# A nanobody against a Gfo/Idh/MocA family protein

The target is a Gfo/Idh/MocA family protein from Alphaproteobacteria.

Target sequence: MTTWGLIGASTIAAEHMIGAFRSNGGQITSVLSADAERAERYAEAHGITRGMTSLEEMLADPGLDAVYISTTNEKHFAQAMAAIAAGKHVLCEKPLATTIGDA

Starting nanobody, numbered sequentially like the target: QVQLVESGGGLVQAGDSLTLSCAASGRTSIIYYMGWFRQHPGKEREFVASIEVIDGSTYYADSVKGRFTISRDDVKNMVYLQMNSLKPEDTAVYYCAAITAIPLGNPALLTAYWGQGTQVTVSS

All structures and binding changes described here are computational predictions, not experimental observations.

## Round 1: N106Y

The N106Y variant should, by prediction, bind more tightly than the starting design. In the binder's CDR3, N106 lies against target E93 and K94 and hydrogen-bonds to the K94 backbone, whereas tyrosine keeps only the E93 contact. The binder also repositions: its Y33 reaches target L96, its F37 meets I84 and A85, and its S50 draws away from F77. The benefit may come from this new hydrophobic packing more than from the ring itself. The variant becomes the current lead.

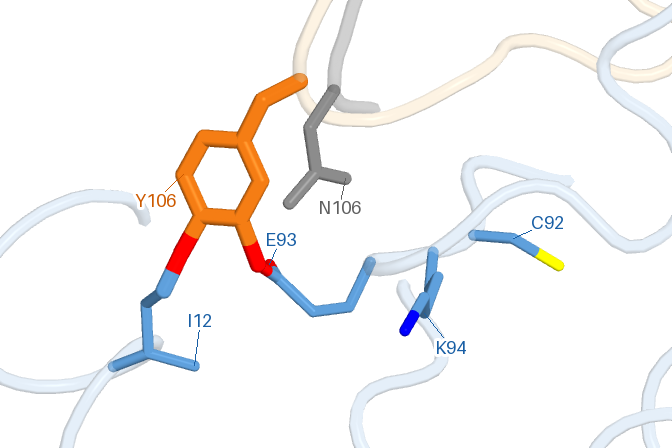
N106Y near target E93 and K94, with the old side chain gray, the new one orange and target residues blue. The close-ups each come from a single predicted structure, whose polar contacts are dashed; the text follows the consensus of the predictions, so the two can differ.

## Round 2: P103R

The predicted effect of P103R is to reduce binding relative to the current lead. This CDR3 proline has no stable contact, and arginine only grazes target L91, a poor partner for a charge. The pose moves, gaining a salt bridge from binder E52 to target K94 but giving up the new packing on L96, I84 and A85. The proline stays.

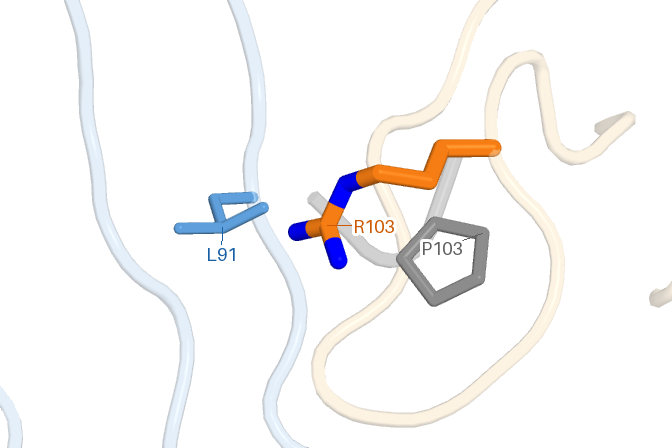
P103R near target L91, with the old binder superposed on the new pose.

## Round 3: S50N

S50N appears, in the model, to impair binding. In CDR2, serine just brushes target F77, while asparagine presses a polar amide against that nonpolar ring. The binder shifts so that its Y33 hydrogen-bonds to target H76, and again loses packing on L96, I84 and A85. The exchange seems unfavorable, and the change is dropped.

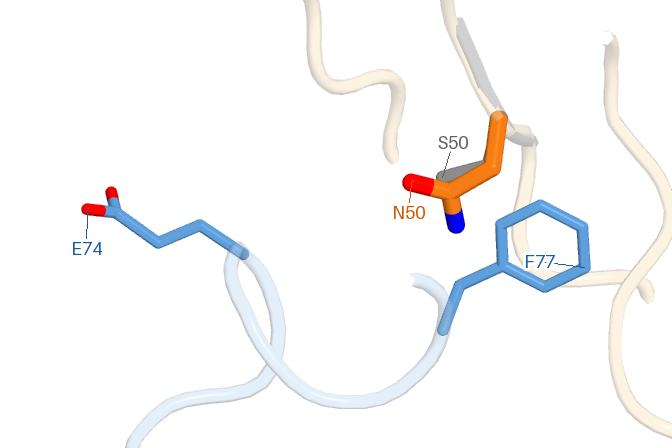
S50N near target E74 and F77, with the old binder superposed on the new pose.

## Round 4: L110N

Against the current lead, L110N loses heavily on predicted affinity. Binder L110, in CDR3, nestles among target I84, V90, C92 and L96 and pairs its backbone with V90. The variant yields no reliable pose, so its contacts are unknown, but burying an amide in this hydrophobic site would probably be costly. Leucine is retained.

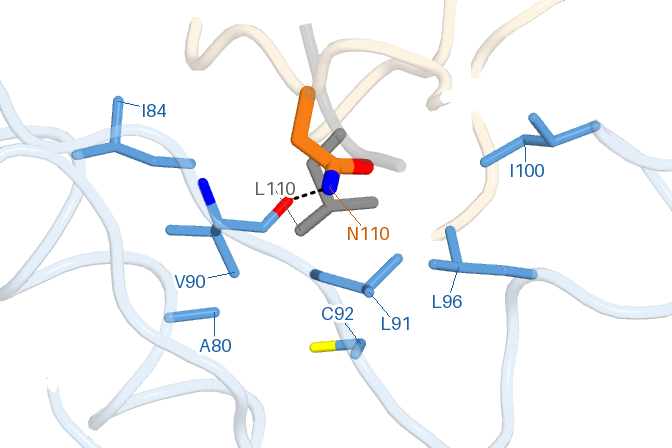
L110N with target I84, V90, C92 and L96.

## Round 5: Y32I

The Y32I variant is expected to bind less tightly than the current lead. In CDR1, isoleucine sits more firmly on target L96 than tyrosine does. However, the pose shifts, separating binder F37 from target I84 and A85, and binder F47 from M81. The local gain apparently fails to repay these framework losses, and the change is set aside.

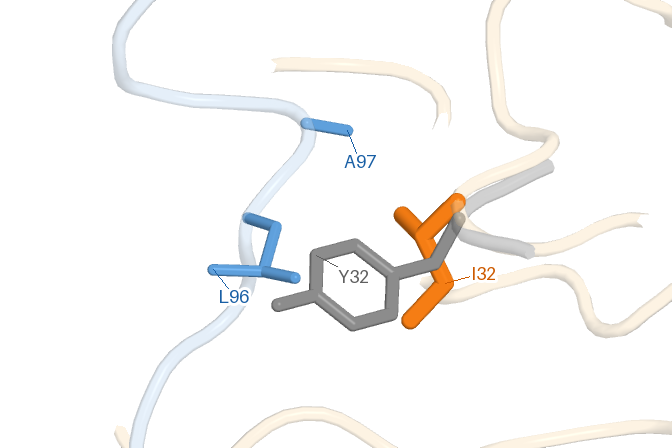
Y32I near target L96 and A97, with the old binder superposed on the new pose.

## Round 6: I30L

What I30L does to predicted binding is weaken it. Binder I30, in CDR1, has no lasting hold on the target, and the leucine variant cannot be placed with confidence. Contacts do not explain the result, and the current lead stands.

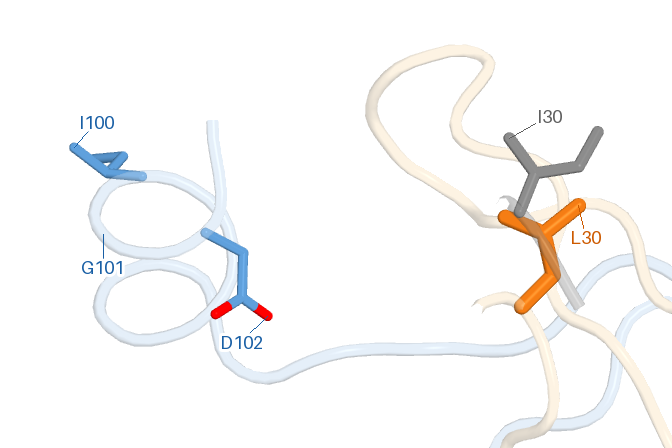
I30L with target I100, G101 and D102.

## Round 7: A101P

A101P appears to impair modelled binding severely. The CDR3 alanine makes no consistent contact, and the variant has no dependable pose. Proline restricts the backbone and removes its amide hydrogen, so it may distort the loop that follows. Alanine stays.

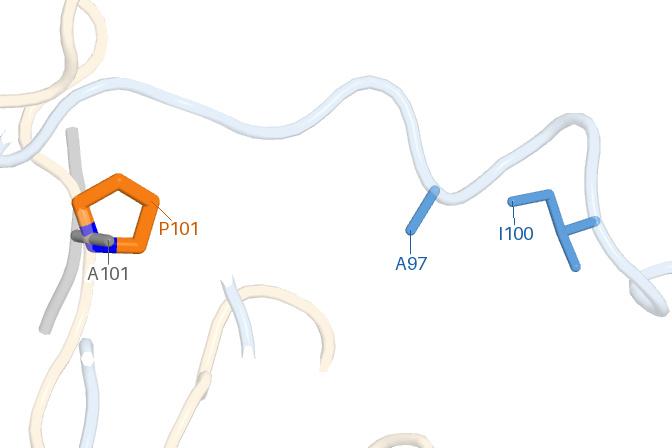
A101P with target A97 and I100.

## Round 8: Y33R + Y59D

Against the current lead, Y33R + Y59D loses on computed affinity. In CDR1, Y33 touches target F77 and L96, while arginine keeps only F77. In CDR2, aspartate gives up Y59's packing on F77 and brings a negative charge close to target E74. The pose also slips away from target I84 and A85. Both repulsion and lost packing are plausible causes, but the changes cannot be judged separately, and neither is kept.

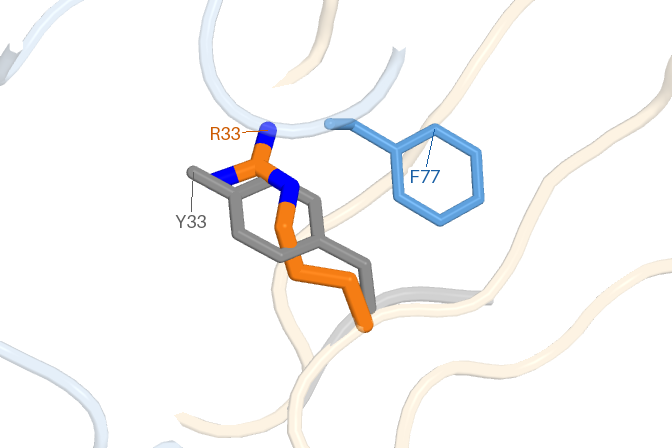
Y33R near target F77, with the old binder superposed on the new pose.

## Round 9: P107A

The P107A variant is predicted to bind more tightly than the current lead. The CDR3 proline contacts target M17, Y68, L91 and E93, and alanine retains only L91. Binder L110 also loses touch with target C92 and L96, but binder Y106 gains a backbone-to-backbone hydrogen bond with target K94. Removing the proline ring may let the loop align better with the target's main chain. This variant takes the lead.

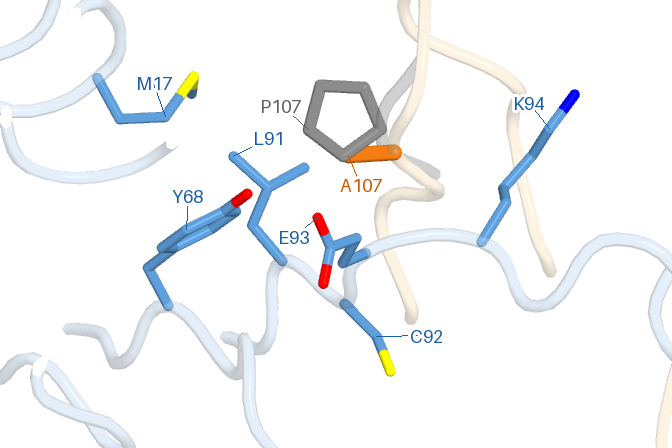
P107A among target M17, Y68, L91, E93 and K94.

## Round 10: L104M

L104M does essentially nothing to predicted binding. The flexible methionine in CDR3 rests on target L91, which leucine only skims, but the closer contact brings no evident reward. Leucine remains.

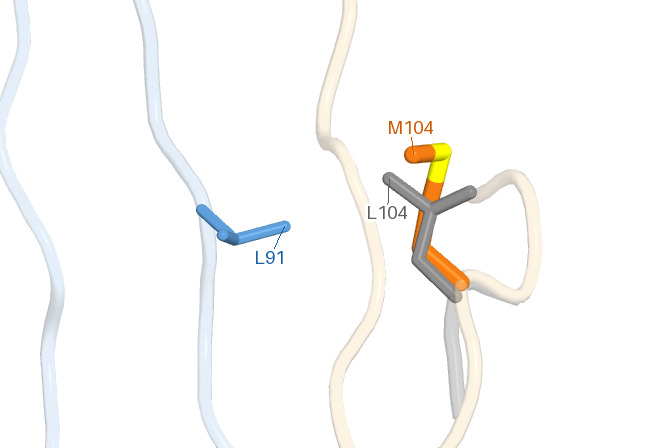
L104M beside target L91.

## Round 11: I99W

In the model, I99W appears to weaken binding. Both side chains at this CDR3 position lie on target M81 and I84, and the variant adds a contact between binder Y33 and target I100. These contacts do not account for the loss, though the bulky indole may fit less comfortably. The change is not kept.

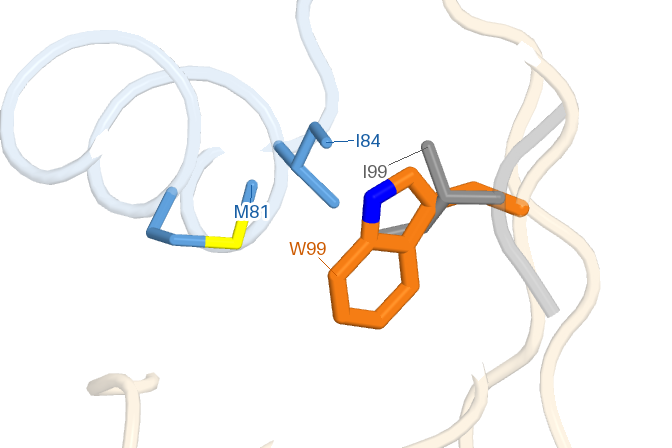
I99W against target M81 and I84.

## Round 12: I30S + A108F

Against the current lead, I30S + A108F wins on predicted affinity. Binder position 30 has no stable contact before or after. In CDR3, phenylalanine preserves the alanine's backbone hydrogen bond to target C92 and adds packing on K94 and L96. Lysine's aliphatic stem and a leucine are suitable partners for a ring, although the gain cannot be assigned to either change alone. Both are carried forward.

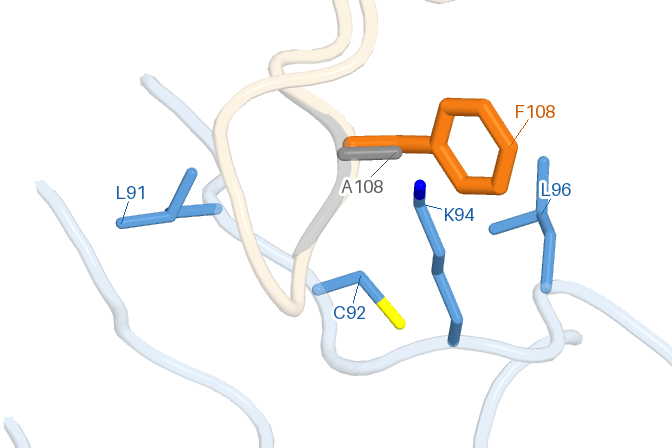
A108F near target C92, K94 and L96.

## Round 13: F108I

The F108I variant should bind about as well as the current lead, according to the prediction. Isoleucine keeps the backbone bond to target C92 and the packing on K94, but no longer reaches L96. An aromatic ring therefore seems optional here. With no clear gain, F108 stays for this round.

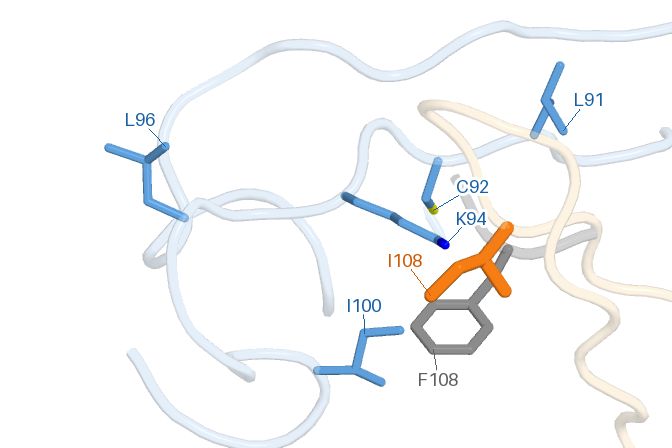
F108I near target C92, K94 and L96.

## Round 14: Y32H

The computed effect of Y32H is to improve binding. In the current lead, binder Y32 rests on target L96, whereas the smaller, more polar histidine hardly reaches it. The contacts do not explain the gain, but together with Y32I it suggests that close packing on L96 is not what this position needs. The variant becomes the current lead.

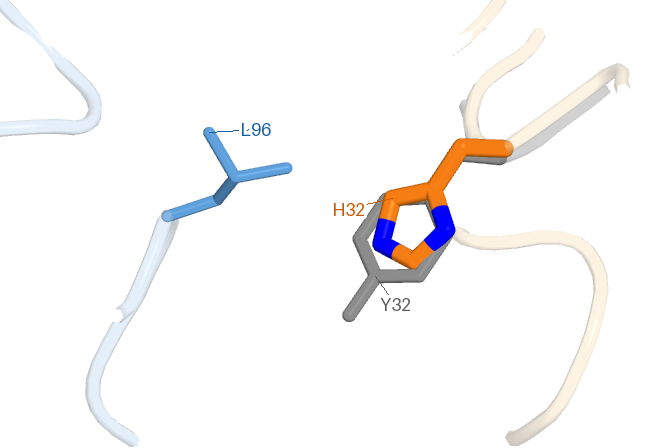
Y32H beside target L96.

## Round 15: S50W + F108I + L109F

S50W + F108I + L109F appears to strengthen predicted binding. Where serine only brushes target F77, tryptophan spreads over F77, M81 and I84, a nonpolar helical surface well suited to an indole. Binder I99 leaves M81 and I84, binder Y33 leaves F77, and framework R45 reaches target A85.

In CDR3, I108 keeps the backbone bond to target C92 but loses the packing on K94 and L96. F109 turns leucine's slight contact with target V90 and L91 into fuller packing that includes H89. Since F108I alone is about neutral, the new aromatics are the likelier source of the gain, though their shares are unknown. All three changes are kept.

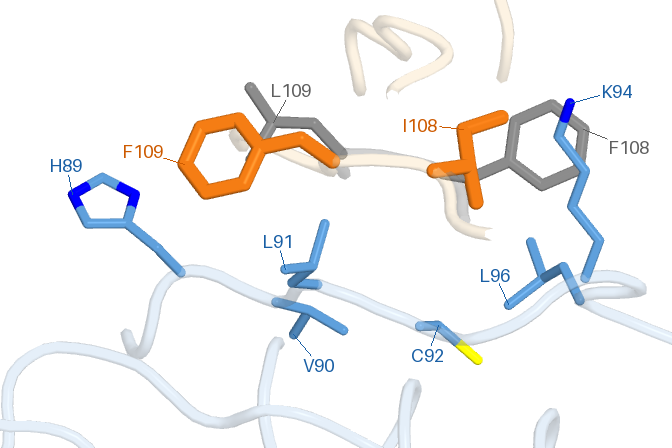
F108I + L109F along target H89, V90, L91, C92, K94 and L96.

## Round 16: Y106P

Against the current lead, Y106P ties on predicted affinity. Both residues make the backbone hydrogen bond to target K94, which proline can still accept through its carbonyl. At this stage the position seems to work mainly through its main chain. Tyrosine is retained.

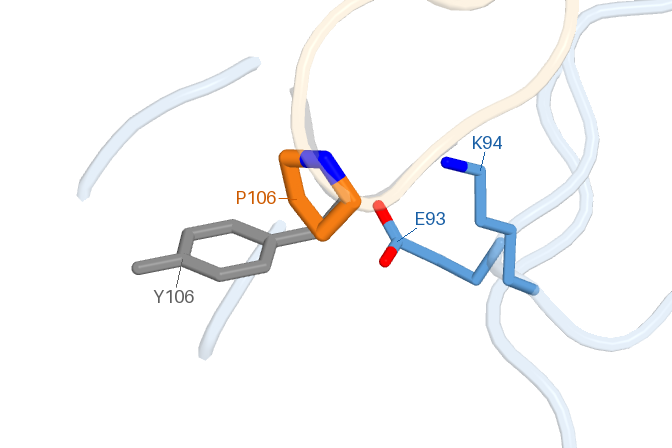
Y106P near target E93 and K94.

## What the target wants from a binder

The best design comes from round 15 and carries I30S + Y32H + S50W + N106Y + P107A + A108I + L109F. It is predicted to bind far better than the starting nanobody, with a confidently modelled interface.

Final sequence: QVQLVESGGGLVQAGDSLTLSCAASGRTSSIHYMGWFRQHPGKEREFVAWIEVIDGSTYYADSVKGRFTISRDDVKNMVYLQMNSLKPEDTAVYYCAAITAIPLGYAIFLTAYWGQGTQVTVSS

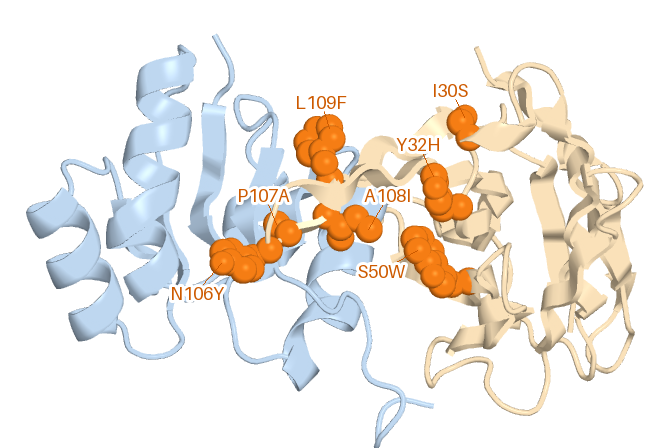
The final complex, with the target pale blue, the binder pale orange and side chains that differ from the start as orange spheres.

The predictions favor a CDR3 that runs along the target's strand and the loop after it, with binder positions 106, 108 and 110 pairing backbone to backbone with target K94, C92 and V90. Within this stretch they favor alanine over proline at 107 and a hydrophobic leucine at 110. Tyrosine or proline serves at 106, and phenylalanine or isoleucine at 108. The best design also lays F109 over target H89, V90 and L91.

They also favor broad aromatic cover of the target helix bearing F77, M81, I84 and A85, supplied by binder F37, F47, W50, Y59 and W114. At the margins, binder R45 hydrogen-bonds to the target A85 backbone, Y33 rests on target L96, and histidine is preferred at binder position 32.

The predictions argue against asparagine at binder position 110 or 50, proline at 101, arginine at 103, tryptophan at 99, isoleucine at 32 and leucine at 30. They also disfavor replacing the tyrosines at 33 and 59 together with charged residues. Added contacts alone are a poor guide, particularly when they come with a shift that pulls binder F37 off target I84 and A85.